# Editing a nanobody against a DUF6593 protein

The target was a DUF6593 domain-containing protein from Agaricomycetes incertae sedis.

Target sequence: MTTQKLTLTTTSLHNVVIANSSDVIYYEIVTPKWERCITRINKLDPNMREFDLIGELKNEDDKPVAVRIYGGEFRPVEEFLRVREGDADPHGRFKGKDGKEYVWRVKNRQLELVRENTPDGKPVAVFHKHKRYLFVLRMSRLPYIEIESDVLDMLDSLIISFLLMERRRRHGDK

Starting nanobody, numbered sequentially along the chain: DVQLQASGGGSVQAGGSLRLSCVASQNVFNLNLDGWYRQVPGSQRERVALILFKRIIYAGSVEGRFTISRDNAKNSIYLQMNNLKPEDSAVYYCRAMGDDTYWGQGTQVTVSS

Here is the predicted structure of the unmutated complex.
């Protein structure tokens, strides 16, 4: 079983590139200073060498409140990234292209994505936070997401849900 | 605060060459000086060339004529423009990605027939 490693170029989720080492997978997330109410998620089309706008987040006070995918209508974030009613552990769930439910959860202080029907199985994605090496001031490891190859056909939804879930997690940690 | 200073524009005849330069005011952590864009008045800014992790992408209209390069030691990015055409006339902007998106002030390129 193979994984793709997608590196985030910074710790910011407002302005960041998320890409693999070959640049076959390349997302550009931008939130302009003059229009902080909109975060745009662009994906490189390797065949046309152009970026497609695949998603937009509408922000209020730097918090995403609505999402639009593939140019559709903005819908509340909670309709796309849902929380199980009555669950003691906050998490975010969405439906994949295969019609199955996927759940972002926190395990060992890291976000991971699992299939709801096999929650004890291997996670389909794991986010690894930025790490600094204490002995060398300029040495650090950029954040990255490891993604199982069998969910690569739903990368757009995975990236959008990750951005929403990680922003939710960081906001709640305040 | 990061500032990008673009230079090297000017007026040339069709078929001529220009070399654009852009320098960042400081070498901040995770600042990625990675691209050149251009804009004609009344139009949206368009991507001309972008340096990725392993590849460089060019707009189809400039491929084979333009070459982007980067010198991280000098905090600089360059655009060599050969065989210029009137449709290449625009204001050219360099870009950097960090915790924000940074743009140079622009440098005018004018290509006459």
């Amino acid at each position: 079983m193979t994984t793709q490693k997608l590196t985030l170029t910074t710790t910011s989720l407002h302005n960041v590139v998320i890409a693999n080492s070959s640049d076959v997978i390349y997302y550009e997330i931008v939130t302009p200073k003059w229009e902080r109410c909109i975060t745009r998620i662009n994906k490189l089309d390797p065949n046309m060498r152009e970026f497609d706008l695949i998603g937009e987040l509408k922000n209020e006070d730097d918090k995403p409140v609505a999402v639009r995918i593939y140019g559709g209508e903005f819908r509340p974030v909670e309709e796309f990234l849902r929380v199980r009613e009555g669950d003691a552990d906050p998490h975010g769930r969405f439906k994949g292209k295969d019609g199955k439910e996927y759940v972002w959860r926190v395990k060992n202080r890291q976000l991971e994505l699992v299939r709801e029907n096999t929650p004890d199985g291997k996670p389909v994605a794991v986010f690894h936070k930025h790490k600094r090496y204490l002995f060398v001031l300029r040495m650090s490891r950029l954040p990255y997401i490891e993604i199982e190859s069998d969910v690569l056909d739903m990368l757009d939804s995975l990236i959008i849900s990750f951005l929403l879930m990680e922003r939710r997690r960081r906001h709640g940690d305040k | 605060d990061v500032q990008l200073q673009a230079s090297g524009g000017g007026s040339v005849q069709a078929g001529g060459s220009l070399r654009l330069s852009c320098v960042a005011s400081q070498n901040v952590f995770n600042l990625n000086l990675d691209g050149w864009y251009r804009q004609v008045p009344g139009s949206q800014r368009e991507r001309v060339a972008l340096i990725l992790f392993k590849r460089i992408i060019y707009a189809g209209s400039v491929e084979g004529r333009f070459t982007i390069s980067r010198d991280n030691a000098k905090n600089s990015i360059y655009l060599q423009m050969n065989n210029l055409k009137p449709e290449d006339s625009a204001v050219y902007y360099c870009r950097a990605m960090g915790d924000d998106t940074y743009w140079g002030q622009g440098t005018q390129v004018t290509v006459s027939s």

Every structure and binding outcome described here was computationally predicted rather than measured.

## CDR2 and the target loop around D23

The first design combined R to E at position 55 in CDR2 with D to A at position 100 in CDR3. The edits were predicted to render the binder far less sticky than its parent, the starting nanobody. R55 had made a backbone hydrogen bond to target D23, and D100 had rested against target K33. No reliable pose emerged, and neither edit could be blamed alone.

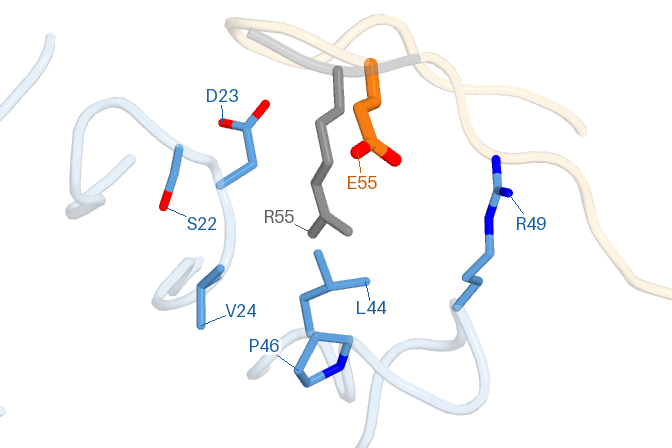
R to E at position 55 near target D23 and R49, with the old side chain gray, the new one orange and target residues blue. The close-ups each come from a single predicted structure, whose polar contacts are dashed; the text follows the consensus of the predictions, so the two can differ.

Once K to G at position 54 and I to V at position 57 were made in the parent, the modelled interaction was severely undermined. K54 had formed a backbone hydrogen bond to target D23, while I57 had grazed target L44, R49 and F51. Glycine may have loosened CDR2, but the paired edits and an uncertain pose left the cause open.

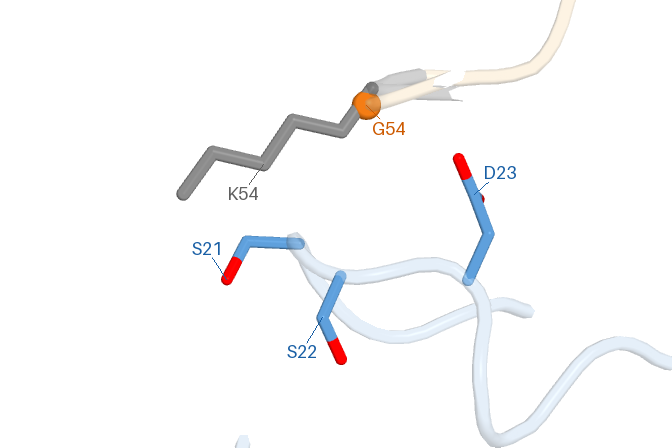
K to G at position 54, with target S21, S22 and D23.

I to L at position 57, when placed in the parent, left predicted binding about where it was. Leucine settled against target R49, which isoleucine had only brushed. The closer contact brought no evident benefit, and the parent was kept.

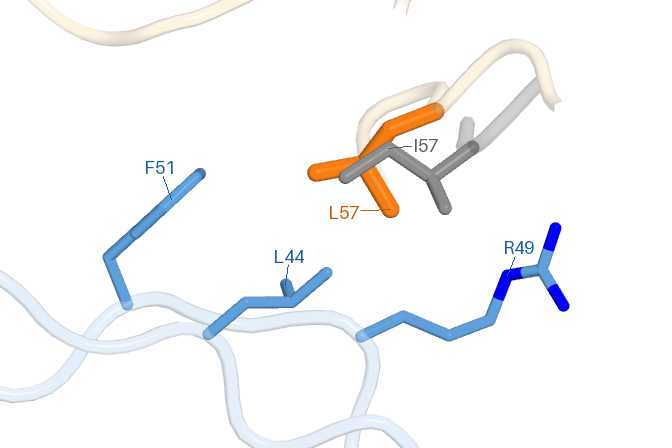
I to L at position 57, with target L44, R49 and F51.

## CDR3 near target V30, CDR2 near target Y26

T to E at position 101 in CDR3 rendered the binder far stickier in the prediction, and this design became the parent. Threonine had hydrogen-bonded to target N15. Glutamate instead lay against target V30, which binder M97 stopped packing against. Its longer side chain may have reached the valine with its methylene groups, as even charged residues can make nonpolar contacts.

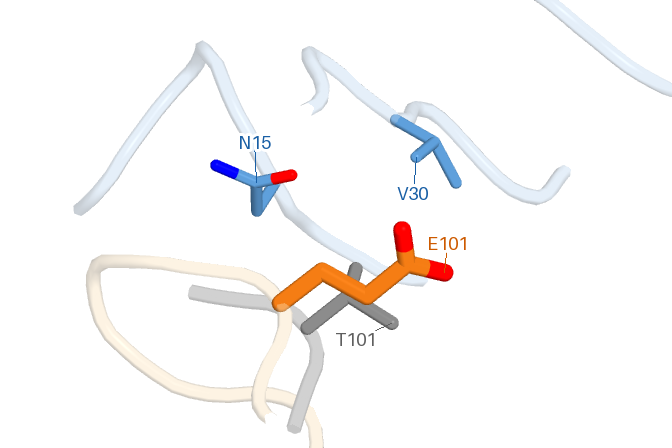
T to E at position 101, with target N15 and V30.

Once L to I at position 52 was made in CDR2, the computed interaction was greatly weakened. Isoleucine touched target D23 and Y26 just as leucine had, and binder K54 gained contact with target S21. These contacts did not explain the loss.

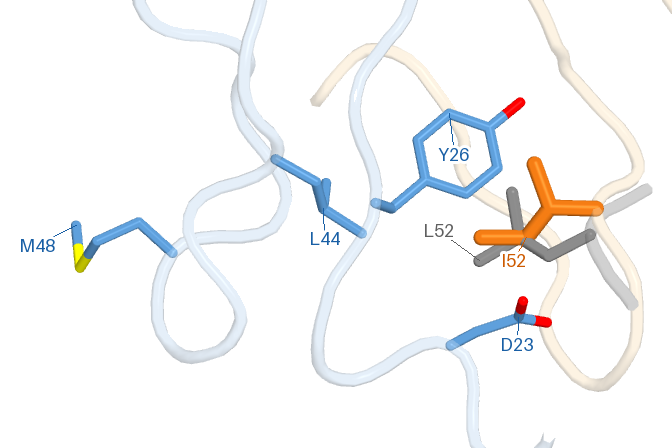
L to I at position 52, with target D23, Y26, L44 and M48.

N to A at position 32 in CDR1 and M to L at position 97 in CDR3 together shifted predicted binding favorably, and both were carried forward. Position 32 had no steady target contact before or after. M97 had packed against target N15 and V16, whereas leucine only skimmed these and target V17, E28 and V30. The contacts neither explained the gain nor singled out an edit.

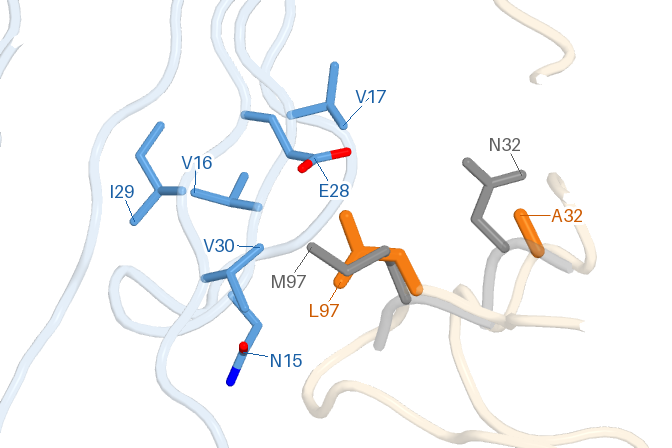
M to L at position 97 and N to A at position 32, with target N15, V16, E28 and V30.

In this new parent, L to I at position 52 rendered the modelled binder far less sticky. Isoleucine kept target Y26 but traded D23 for T9 and V17, and binder N30 gained hydrogen bonds and packing with target T11. Meanwhile, binder F53, K54 and R55 lost their backbone hydrogen bonds to target D23. Branching closer to the backbone may have suited the loop poorly.

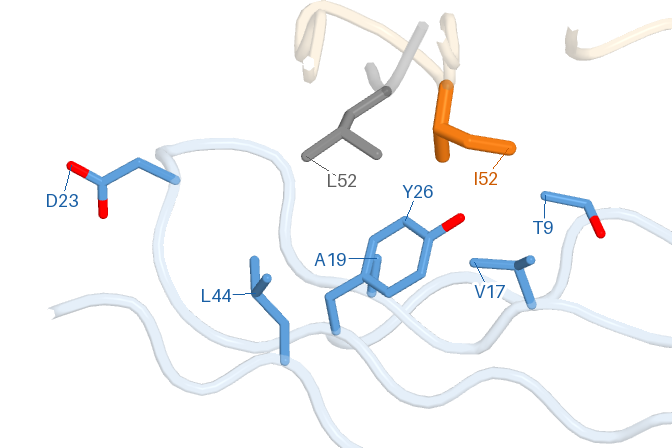
L to I at position 52, with target T9, V17, D23 and Y26.

Once L to N at position 52 was made, the predicted interaction was badly undermined. No dependable pose remained to inspect. Asparagine is close to leucine in size but polar, so it probably could not replace leucine's packing against target D23 and Y26.

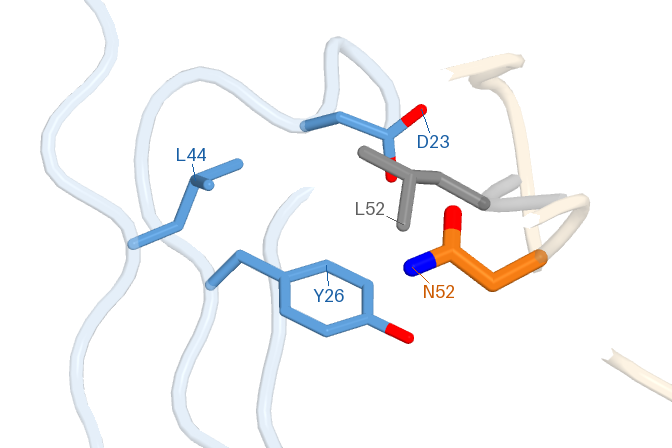
L to N at position 52, laid onto the parent's pose, with target D23, Y26 and L44.

## Around target D23, N15 and E28

K to D at position 54, when placed in the parent, shifted computed binding unfavorably. The backbone hydrogen bond to target D23 survived, and aspartate added contact with target S22. Binder R55 also engaged target D23 further, and binder I57 met target R49. Putting a negative charge beside the acidic D23 may have outweighed these additions.

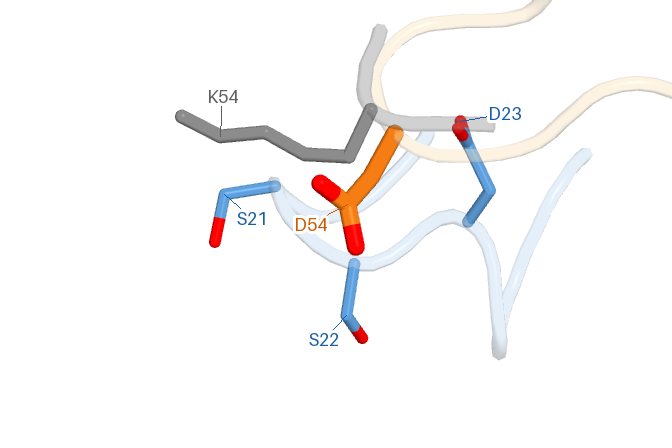
K to D at position 54, with target S21, S22 and D23.

D to S at position 99 and E to T at position 101, both in CDR3, were predicted to render the binder far less sticky. Position 99 exchanged a backbone hydrogen bond to target N15 for a faint touch on target S12. Position 101 left target V30 and only grazed N15, although binder F53 gained contact with target T7 and S21. Undoing the earlier glutamate edit probably contributed, but its share was not isolated.

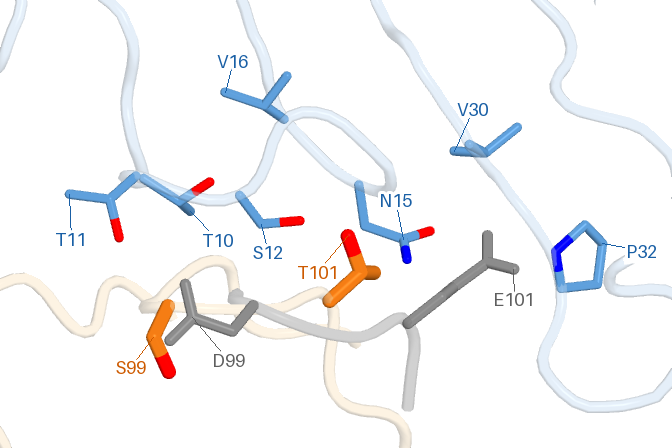
E to T at position 101 and D to S at position 99, with target S12, N15 and V30.

Once L to Q at position 50 was made in CDR2, the modelled interaction was weakened. Leucine's packing against target F51 gave way to a hydrogen bond with target E28. Binder R55 and L97 gained packing against target D23 and E28, respectively, but binder D34 came close to the similarly charged E28. Lost hydrophobic contact and charge repulsion plausibly cost more than the new contacts returned.

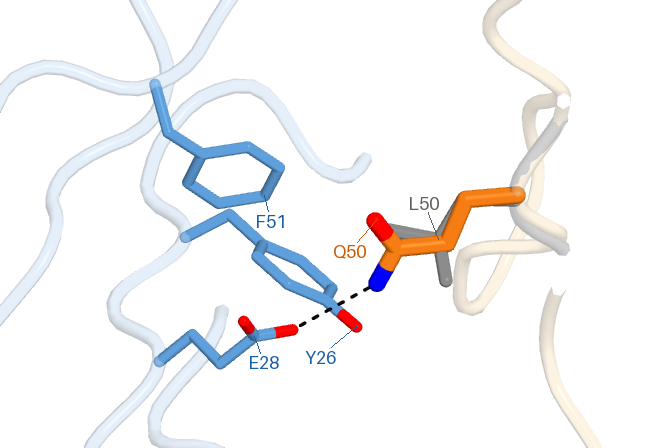
L to Q at position 50, with target Y26, E28 and F51.

L to Y at position 52 and D to T at position 99, placed together in the parent, shifted predicted binding unfavorably. Threonine preserved the backbone hydrogen bond to target N15. Tyrosine lay against target A19 and Y26, and binder N30 engaged target T11, but binder residues 53 to 55 lost their backbone hydrogen bonds to target D23. The bulky ring may have displaced CDR2, though neither edit was tested alone.

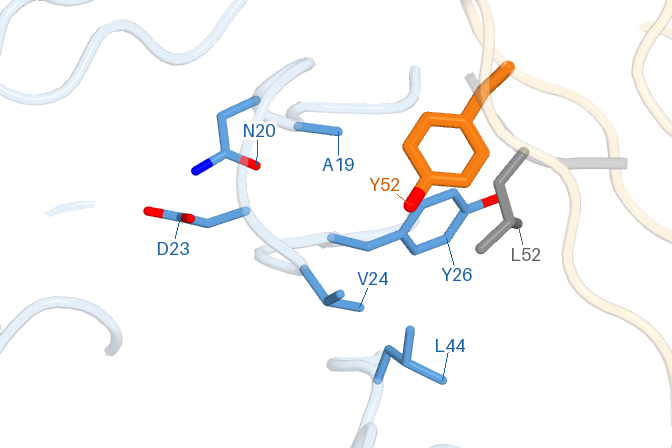
L to Y at position 52, with target A19, D23 and Y26.

## CDR3 near target K33, CDR2 near target A19

D to L at position 100 rendered the binder stickier in the prediction, and this design became the parent. Both side chains rested against target K33, and aspartate had shown no salt bridge to it. Leucine may have been a better partner for the hydrocarbon portion of that lysine.

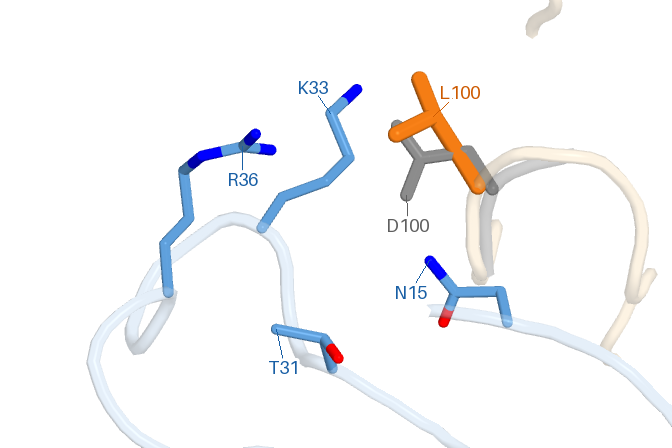
D to L at position 100, with target N15, T31, K33 and R36.

Once F to Y at position 53 was made in CDR2, the computed interaction was severely undermined. The backbone hydrogen bond to target D23 remained, but the residue left target T9, A19 and N20 for S21. Binder I57 gained contact with target L44 and R49. The added hydroxyl may not have fitted where the plain ring had sat.

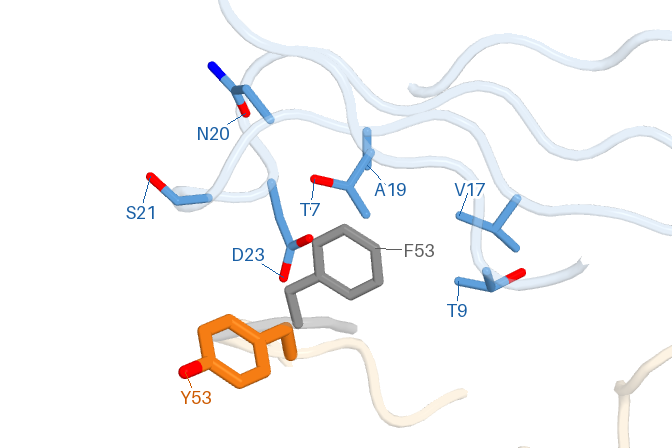
F to Y at position 53, with target T9, A19, N20 and S21.

L to I at position 52, when placed in the updated parent, shifted predicted binding sharply for the worse. Isoleucine again met target T9, V17 and Y26, and binder N30 engaged target T11. Binder F53 lost its packing against target A19, and both F53 and K54 lost their backbone hydrogen bonds to target D23. This again suggested that side-chain shape mattered at position 52.

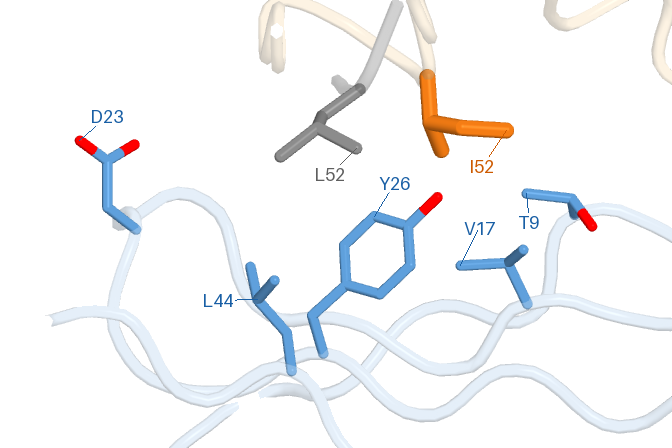
L to I at position 52, with target T9, V17, D23 and Y26.

G to R at position 98 and L to I at position 100, both in CDR3, rendered the modelled binder less sticky. Arginine brushed target T10 and N15, as glycine had, and also V16, while isoleucine only grazed target N15 and K33. Binder A32 gained packing against target Y26, and binder L33 met target V17 and made a backbone hydrogen bond to Y26. Looser contact with K33 or the loss of glycine's flexibility could have been responsible.

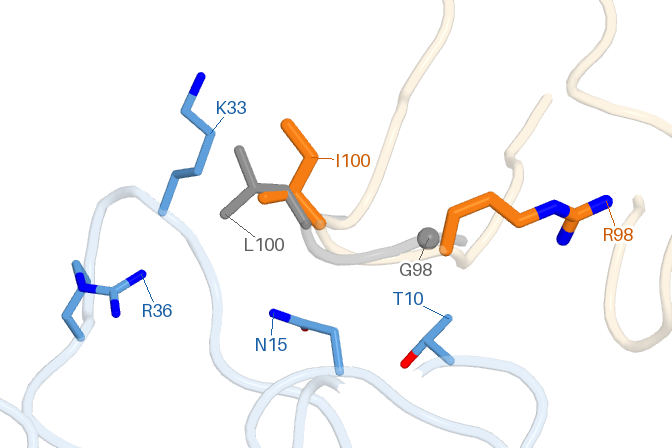
L to I at position 100 and G to R at position 98, with target T10, N15, K33 and R36.

## The whole interface

The best design carried N to A at position 32, M to L at position 97, D to L at position 100 and T to E at position 101. It was predicted to bind far better than the starting nanobody, with a confidently modelled interface.

Its sequence: DVQLQASGGGSVQAGGSLRLSCVASQNVFNLALDGWYRQVPGSQRERVALILFKRIIYAGSVEGRFTISRDNAKNSIYLQMNNLKPEDSAVYYCRALGDLEYWGQGTQVTVSS

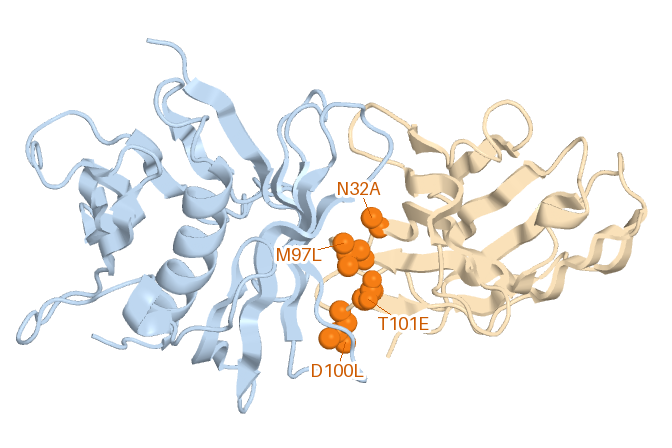
The final complex, with the target pale blue, the binder pale orange and side chains that differ from the start as orange spheres.

The predictions favored a binder whose CDR2 residues 53 to 55 made backbone hydrogen bonds to target D23, supported by specific hydrophobic side chains: L50 on target F51, L52 on target D23 and Y26, and F53 on target T9, A19 and N20. In CDR3, they favored leucine at position 100 against target K33 and glutamate at position 101 against target V30. In the final model, binder L97 also met target N15 and V30, and binder D99 engaged target S12 and N15. The binder's R95 salt bridge to target E28, R47 on target F51 and W103 on target W34 were present at both start and finish, but were never tested by an edit.

The predictions disfavored glutamine at position 50, every tested replacement of L52, tyrosine at position 53 and aspartate at position 54. Even conservative edits could be costly there, and new contacts elsewhere did not make up for disturbing CDR2.